Our target, a sigma-70-like protein from Streptomyces: MLGYKAFCLRNENRYIQYARARSLEPVRARAVVESVLQTLVMQWPQIMSSDRPAFEAWEVLVCRVAAAAREARRGCDGQGRDTVHQALSGLEADVVLLRYRLSLSPAETADLMGLEVPEVTVSLRKGVSALLAPA
Our starting binder, a nanobody: EVQLQESGGGLVQAGGSLRLSCAASGRTSSIYYMGWFRQAPGKEREFVAEIYRSDGSTYYADSVKGRFTISRDNAKNTVYLQMNSLKPEDTAVYYCAALGISPDLRAYWGQGTQVTVSS

Predicted complex (target, then binder):
Amino acid sequence: MLGYKAFCLRNENRYIQYARARSLEPVRARAVVESVLQTLVMQWPQIMSSDRPAFEAWEVLVCRVAAAAREARRGCDGQGRDTVHQALSGLEADVVLLRYRLSLSPAETADLMGLEVPEVTVSLRKGVSALLAPA
Amino acid sequence: EVQLQESGGGLVQAGGSLRLSCAASGRTSSIYYMGWFRQAPGKEREFVAEIYRSDGSTYYADSVKGRFTISRDNAKNTVYLQMNSLKPEDTAVYYCAALGISPDLRAYWGQGTQVTVSS
């Protein structure tokens, strides 16, 4: 069984990289991920009993980072732009970001998101198709 | 700005082979993704093959797996599509596409090269 401490060692840095790629400031990105990990420890038994524990954890991260990114844009304090999430939404946006911005392999992306490699492949193709469609 | 130029298209008999090339020029250091797409008359453009710069990973449409191979020149400005065991249904205009990641995520397209596979 994957323990909470091992999960954090495995994923925390990449969670922070994801938040940074979503255009959060360094201090804010670390704070958001710390908040996510605190939520995960409180819900750890429930997460571990689910069908897809890593995906459940990933969804908490995505929700929290999206909220923080919206706050940053409203306050005009965002540093740069998350053009991937401006062009795409949901799973496709995250897969494109992880594969392109963070240079993760399909297997690394699947592991981080709690998906199967075929799911990553399908989502990437949908995202690439959307980015490559005529405006 | 990046420009893509395809070459290598032409007429070939079924069962034959062709190698397509896509040369990228301009600000190519930010290109992370390159892919091949094709569009047959009256059909939507469809994915064929892709390659990622960072790890060299490749992916293919089911219809071309085992027959087509995408590769990248180590000089990093050209990708190739080796097309073996060609079938009439592979007849299409083949387009090269690239995604640049910095400063903005931006798509680039070539003008296309015609591939015609005769019976």

Sigma-70 family proteins guide bacterial RNA polymerase to promoters, and the sequence here may be only one domain of such a protein. The nanobody has 119 residues, and I number both chains straight through from the first residue shown. Everything that follows, structures and outcomes alike, was computed rather than measured: each effect on binding was inferred from how a structure prediction model judged the interface.

The site is mostly helical. At its center was a greasy surface made by V84, V128, L131 and L132, with Y100 alongside. Around that sat three arginines, R99, R101 and R125. In the modelled starting complex, the binder's Y32 and Y33, in the first loop (CDR1), lay on Y100, and Y33 also reached V128. Y52, in CDR2, covered Y100 and L124. From the long third loop, CDR3, L99 and L105 reached the greasy surface, while I101 packed against Y100 and R101 and made a backbone hydrogen bond to R101. Framework residues F37 and W109 rested on L132, and F47 on R125.

Each trial changed one or two residues of the best design so far, which I'll call the incumbent. The starting binder was the first incumbent.

Trial 1 was the substitution A97L. A97 sits at the start of CDR3, where its small side chain rested against the target's L132. One would expect the A97L variant, compared with the incumbent, to bind the target more weakly. The model did not settle on a reliable placement for L97, so the contacts don't explain the result. One guess is that the larger side chain was too bulky for a spot that alanine filled. The incumbent stayed as it was.

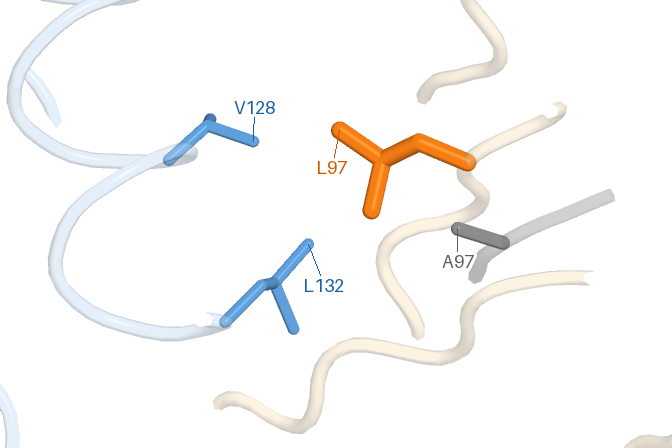
A97L, with the old side chain in gray, the new one in orange, and the target's V128 and L132 in blue. Here and below, any dashes link polar atoms that lie close in one sampled model; some don't hold up in repeat predictions, and the text doesn't count them.

Trial 2 was L99F, two residues further along CDR3. In the incumbent, L99 packed against V128, L131 and L132 of the target. The binder with L99F was predicted to underperform the incumbent. Again the new side chain had no dependable position. Phenylalanine is as greasy as leucine, so polarity is not the obvious problem; its larger, flat ring may simply have suited this spot less well. L99 was kept.

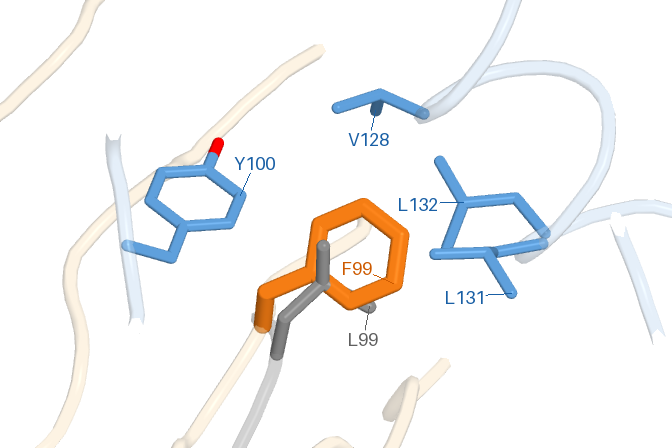
L99F beside the target's Y100, V128, L131 and L132.

Trial 3 paired Y52N in CDR2 with A107D in CDR3. Y52 lay on the target's Y100 and L124, while A107 made only slight contact with L131 and L132. The double variant showed reduced predicted binding to the target. Neither new residue was placed with confidence. Asparagine gives up an aromatic ring, and aspartate brings a charge close to two leucines. Either could plausibly hurt, but the trial cannot separate them. Both substitutions were dropped.

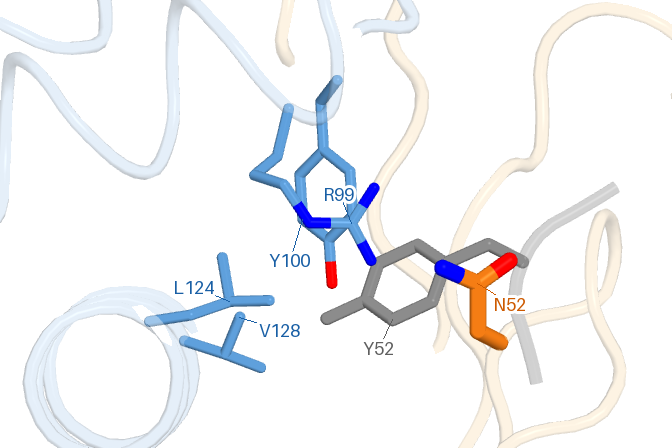
Y52N, with the target's R99, Y100, L124 and V128.

Trial 4 paired S54Y with A107W. S54, in CDR2, was only lightly in touch with the target's S103, and A107 was still at the edge of L131 and L132. If S54Y and A107W are made together, the binder is expected to bind the target worse. Neither aromatic residue received a trustworthy placement. Two small side chains had become two large ones, so crowding is a reasonable suspicion, though the model doesn't show where. The starting binder remained the incumbent.

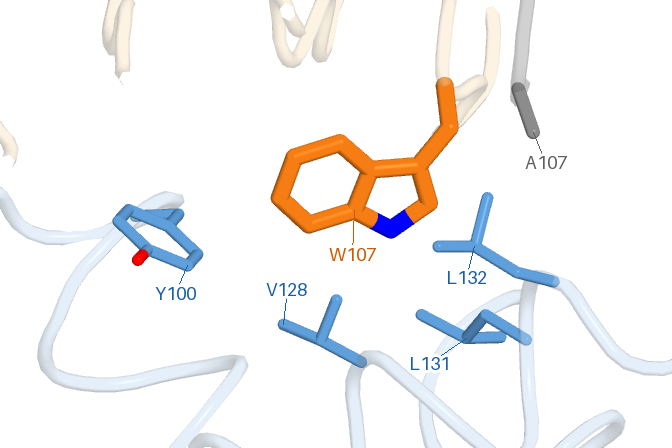
A107W, with the target's Y100, V128, L131 and L132.

Trial 5 was Y32D, in CDR1. Y32 had packed its ring against the target's Y100. One would expect the Y32D variant, compared with the incumbent, to bind the target far more tightly. In the model, D32 still packed on Y100 and also formed a hydrogen bond to it. Elsewhere, the backbone of P103 gained a hydrogen bond to R101, while L99 lost its packing on L132 and I101 its packing on R101. The polar link to Y100 probably helped, since aspartate offers a compact, charged partner for the tyrosine's hydroxyl group. Y32D was carried forward, and this design became the incumbent.

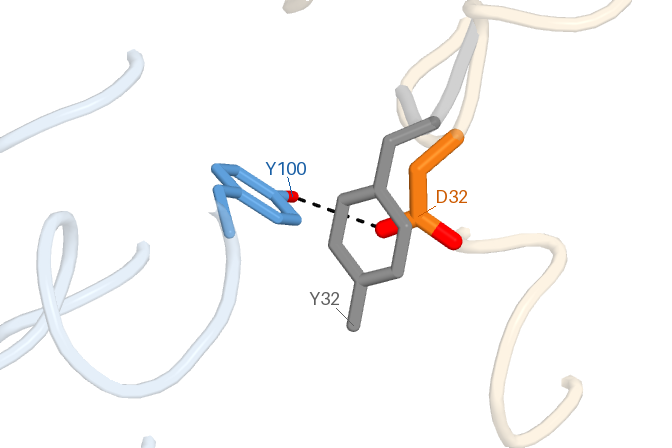
Y32D at the target's Y100, with the old binder laid onto the new pose.

Trial 6 combined D32P with L99R. D32 was holding Y100 by packing and a hydrogen bond, and L99 was packed on V128 and L131. The binder with D32P and L99R was predicted to underperform the incumbent by a wide margin. The model gave neither new side chain a firm position. Proline's side chain cannot form hydrogen bonds, and arginine would bring a positive charge to a greasy surface, so both changes look unfavorable on paper. Their separate shares are unknown. D32 and L99 stayed.

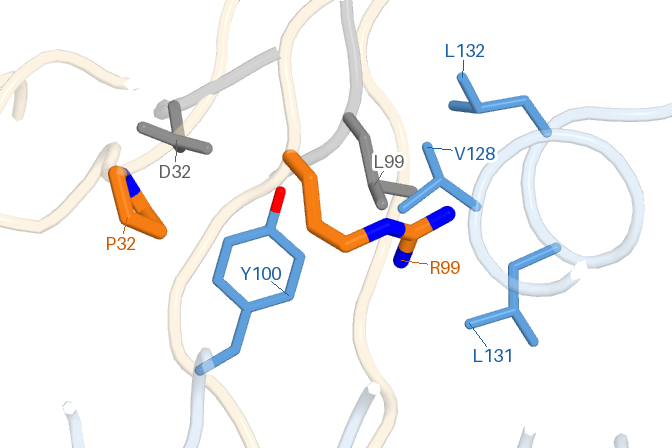
D32P and L99R, with the target's Y100, V128, L131 and L132.

Trial 7 combined D55E in CDR2 with P103D in CDR3. D55 was only just within reach of the target's R99 and P106, and P103 made a backbone hydrogen bond to R101. The D55E and P103D variant showed improved predicted binding to the target. E55 formed a salt bridge with R99 and packed on P106, as its extra length would allow. D103 itself had no steady contact, but its neighbor D104 gained a salt bridge with R101. L99 regained L132, and L105 exchanged V84 for Y100. I101 lost its backbone hydrogen bond to R101. The gain belongs to the pair, and both substitutions were carried forward with Y32D.

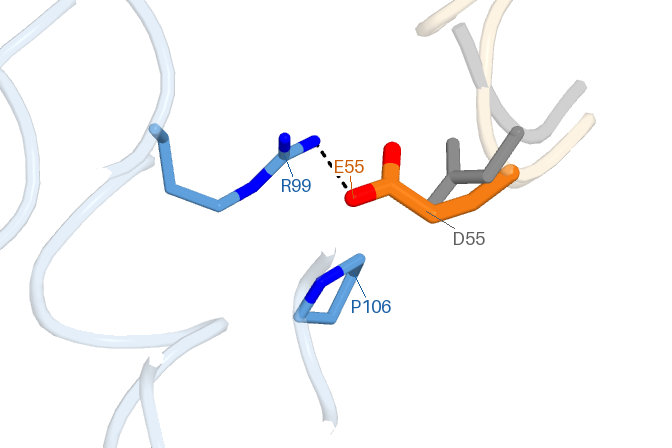
D55E near the target's R99 and P106.

Trial 8 combined Y33R with Y52T. By this stage Y33 packed on the target's V128 and L132, and Y52 on L124 and R125. If Y33R and Y52T are made, the binder is expected to bind the target much worse. Neither replacement was confidently placed. The pair removed two aromatic rings and put a positive charge where Y33 had met greasy residues, which probably suited the site poorly. The incumbent kept both tyrosines.

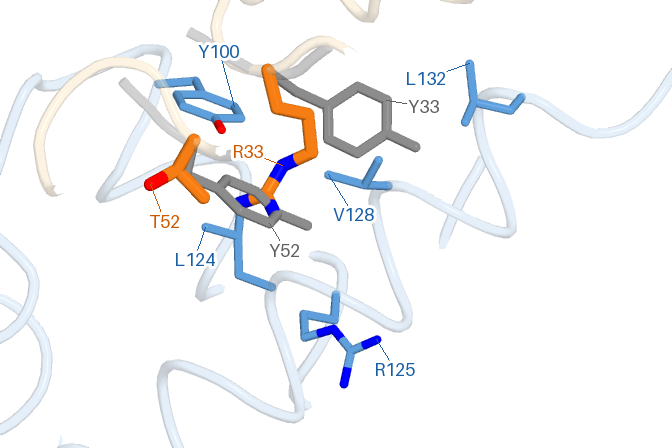
Y33R and Y52T laid onto the earlier design's pose, with the target's Y100, L124, R125, V128 and L132.

Trial 9 combined Y33F with E55M. Y33 was on V128 and L132, while E55 held R99 through a salt bridge and packed on P106. One would expect this variant, compared with the incumbent, to bind the target about as tightly. F33 kept both of the tyrosine's contacts, which suggests that the ring matters more there than the hydroxyl. M55 kept P106 but lost the salt bridge. Because the two were tested together, a small loss at one position could be hiding a small gain at the other. With no predicted advantage, neither was adopted.

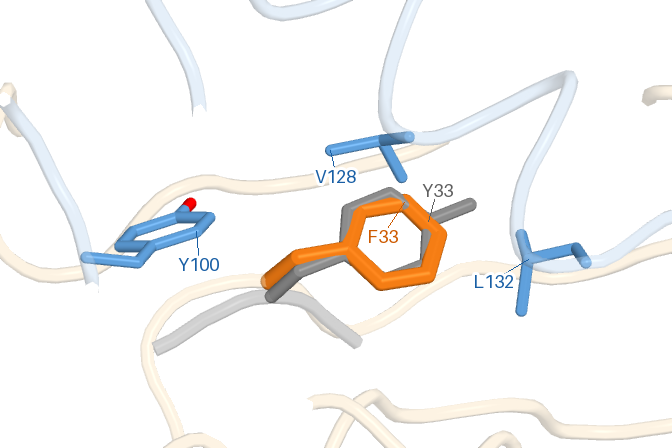
Y33F, with the target's Y100, V128 and L132.

Trial 10 combined Y59R with L105M. Y59, at the far end of CDR2, packed on the target's R125, and L105 on Y100 and L131. The binder with Y59R and L105M was predicted to fall far short of the incumbent. R59 still packed on R125, but now two positive charges sat close together, a likely source of repulsion. The salt bridges from E50 to R125 and from D104 to R101 were gone as well. M105 kept Y100 and L131 and added V84, so its contacts show no obvious fault. The incumbent was unchanged.

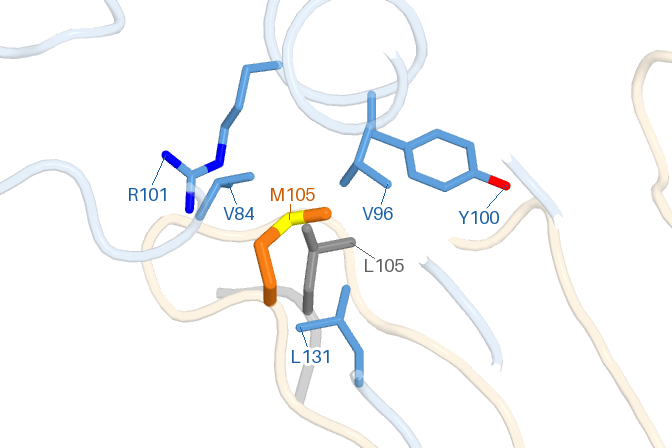
L105M, with the target's V84, V96, Y100, R101 and L131.

Trial 11 was Y59D alone, again at the residue packed on R125. The Y59D variant showed much reduced predicted binding to the target. That is surprising from the contacts, because D59 packed on R125 and formed a salt bridge with it. New backbone hydrogen bonds also appeared, from S102 to R101 and from D103 to both T83 and R101. On the other side, Y52 lost R125, L99 lost L132, and D104 lost its salt bridge with R101. The list doesn't settle the matter, though losing the broad tyrosine ring may have cost more than the new charge returned. Y59 stayed.

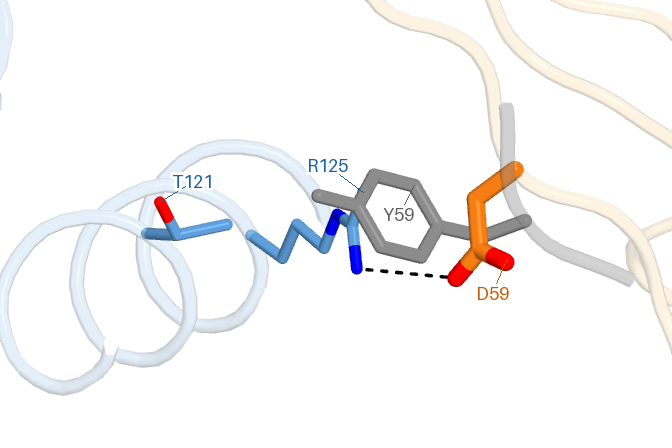
Y59D, with the target's T121 and R125.

Trial 12 combined Y52I with E55Q. Y52 packed on L124 and R125, and E55 had its salt bridge with R99 and its contact with P106. If Y52I and E55Q are made, the binder is expected to bind the target much worse. I52 moved onto Y100, and Q55 made only a glancing contact with S103. Y33 gained Y100, but D32 lost both its hydrogen bond to Y100 and its packing there, and D104 lost its salt bridge with R101. Isoleucine lacks tyrosine's ring, and glutamine lacks glutamate's charge; which mattered more is unresolved. Both were set aside.

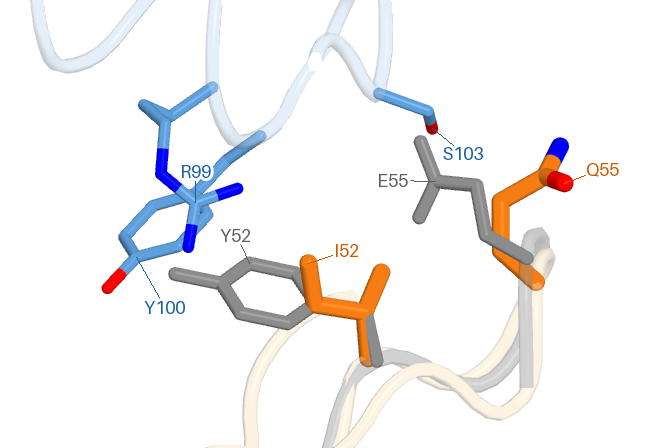
Y52I and E55Q near the target's R99, Y100 and S103, with the old binder laid onto the new pose.

Trial 13 combined Y33L with D104T. Y33 packed on V128 and L132. D104, in CDR3, packed on T83, hydrogen-bonded to it, and formed a salt bridge with R101. One would expect this variant, compared with the incumbent, to bind the target far more weakly. L33 kept only V128, and T104 was left with a faint contact to R101. Y52 gained Y100, and the backbone of S102 a hydrogen bond to R101, but D32 lost its hydrogen bond to Y100, Y52 lost R125, and L105 lost Y100. The pair gave up an aromatic ring and a negative charge, and either loss may have contributed. The incumbent held.

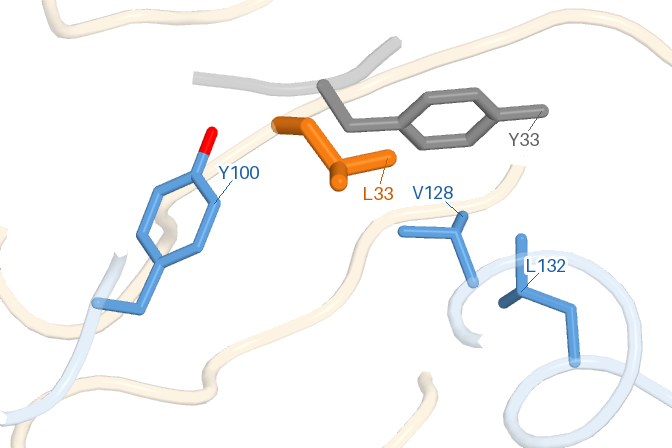
Y33L, with the target's Y100, V128 and L132.

Trial 14 combined D32F with L99I. D32 packed on Y100 and hydrogen-bonded to it, and L99 packed on V128, L131 and L132. The binder with D32F and L99I was predicted to outbind the incumbent. F32 packed on both V96 and Y100, a natural setting for a greasy aromatic ring, while I99 kept all three of leucine's contacts. Y52 exchanged R125 for V128, and I101 gained V84 and R101. The salt bridge from D104 to R101 and the packing of L105 on Y100 were lost. The credit can't be divided between the two substitutions. Both were carried forward, so the new incumbent had F32, E55, I99 and D103.

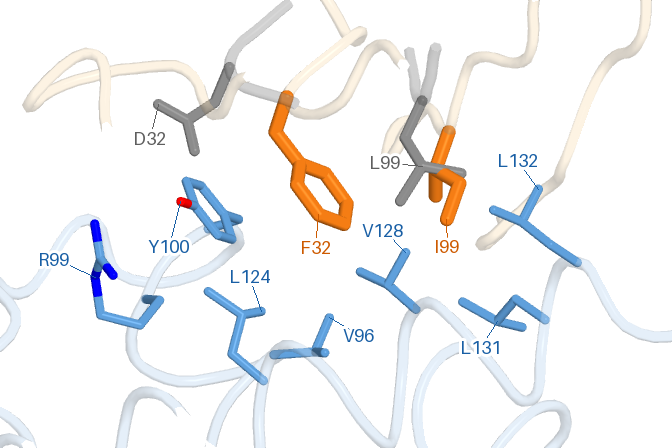
D32F and L99I, with the target's V96, R99, Y100, L124, V128, L131 and L132.

Trial 15 was L105V, near the end of CDR3. In this incumbent L105 was well buried, touching V84, A87, L88, V96 and L131. The L105V variant showed essentially unchanged predicted binding to the target. V105 kept only V84 and L131, as a shorter side chain might. Meanwhile the backbone of R53 gained a hydrogen bond to Y100, and A107 packed on L132, which may have made up the difference. L105 was retained.

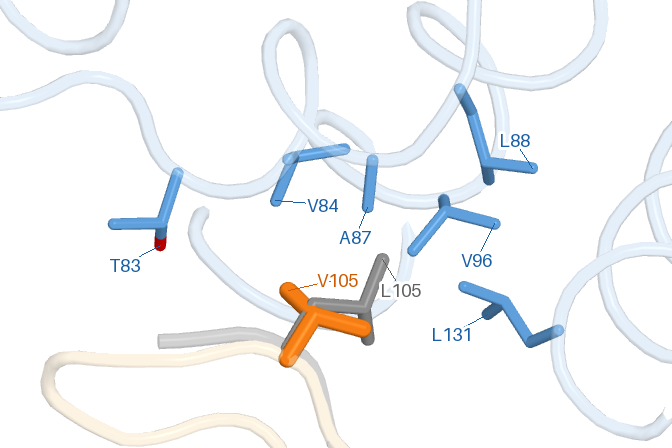
L105V, with the target's T83, V84, A87, L88, V96 and L131.

Trial 16 was Y33D, made alone. Y33 was still packed on V128 and L132. If Y33D is made, the binder is expected to bind the target much worse. D33 stayed near the same two residues but made only slight contact with them. A small, charged side chain is a poor match for valine and leucine, and that probably accounts for much of the loss. Y33 stayed.

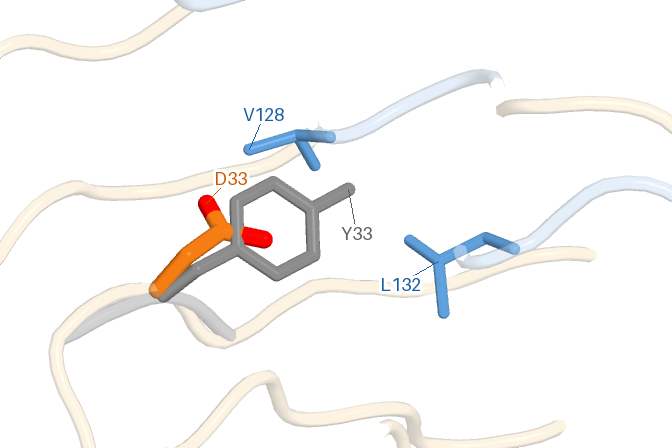
Y33D, with the target's V128 and L132.

Trial 17 was Y33N, at the same position and against the same two contacts. One would expect the Y33N variant, compared with the incumbent, to bind the target more weakly. N33 kept no more than a light touch on V128. The backbone of D103 gained a hydrogen bond to R101, evidently not enough to compensate. Asparagine carries no charge, so polarity and the missing ring are the likelier problems here. The substitution was not adopted.

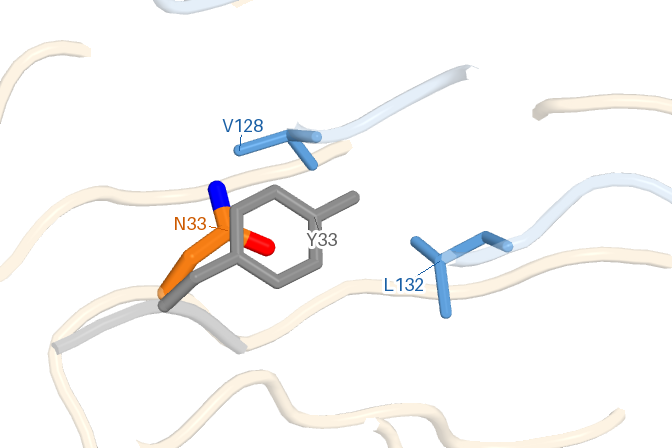
Y33N, with the target's V128 and L132.

That leaves the design from trial 14 as the best overall. It differs from the starting binder by Y32F, D55E, L99I and P103D, and it is predicted to bind far more tightly than that start, with a confidently modelled interface.

The best design: EVQLQESGGGLVQAGGSLRLSCAASGRTSSIFYMGWFRQAPGKEREFVAEIYRSEGSTYYADSVKGRFTISRDNAKNTVYLQMNSLKPEDTAVYYCAAIGISDDLRAYWGQGTQVTVSS

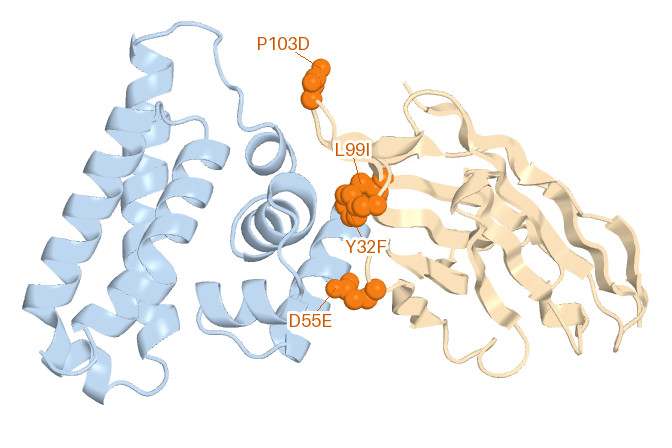
The whole final complex, with the target in pale blue, the binder in pale orange, and the side chains that differ from the start shown as orange spheres.

So what does this target want from a binder? The predictions favor greasy and aromatic side chains over its central surface, with acids placed to meet the arginines around it.

Position 33 is the clearest case. It wants an aromatic ring on V128 and L132: phenylalanine was tolerated in a pair, aspartate and asparagine each did worse alone, and the pairs containing arginine or leucine did worse too. Tyrosine also looks best at 52 and 59. At 59, aspartate alone was costly despite its salt bridge, so an acid beside an arginine is no guarantee. The evidence at 52 comes only from pairs.

In CDR3, position 99 favors leucine or isoleucine, and phenylalanine did worse there. Position 105 wants a greasy side chain, with leucine and valine about equal. Position 97 seems to prefer a small alanine, and 107 may as well, though its larger replacements were only tested in pairs.

Position 32 is more flexible. Aspartate was much better than tyrosine, and phenylalanine later did well alongside L99I, so Y100 seems able to accept either a polar partner or a greasy ring. Glutamate at 55 can reach R99, but that salt bridge may not be essential, since a pair that lost it held level. Acids at 103 and 104 look compatible with the site, though no trial isolated either one.

What to avoid, on these predictions, is charge or polarity over V128 and L132, a positive charge close to R125, and the loss of aromatic rings from CDR1 and CDR2 without something to replace their contacts.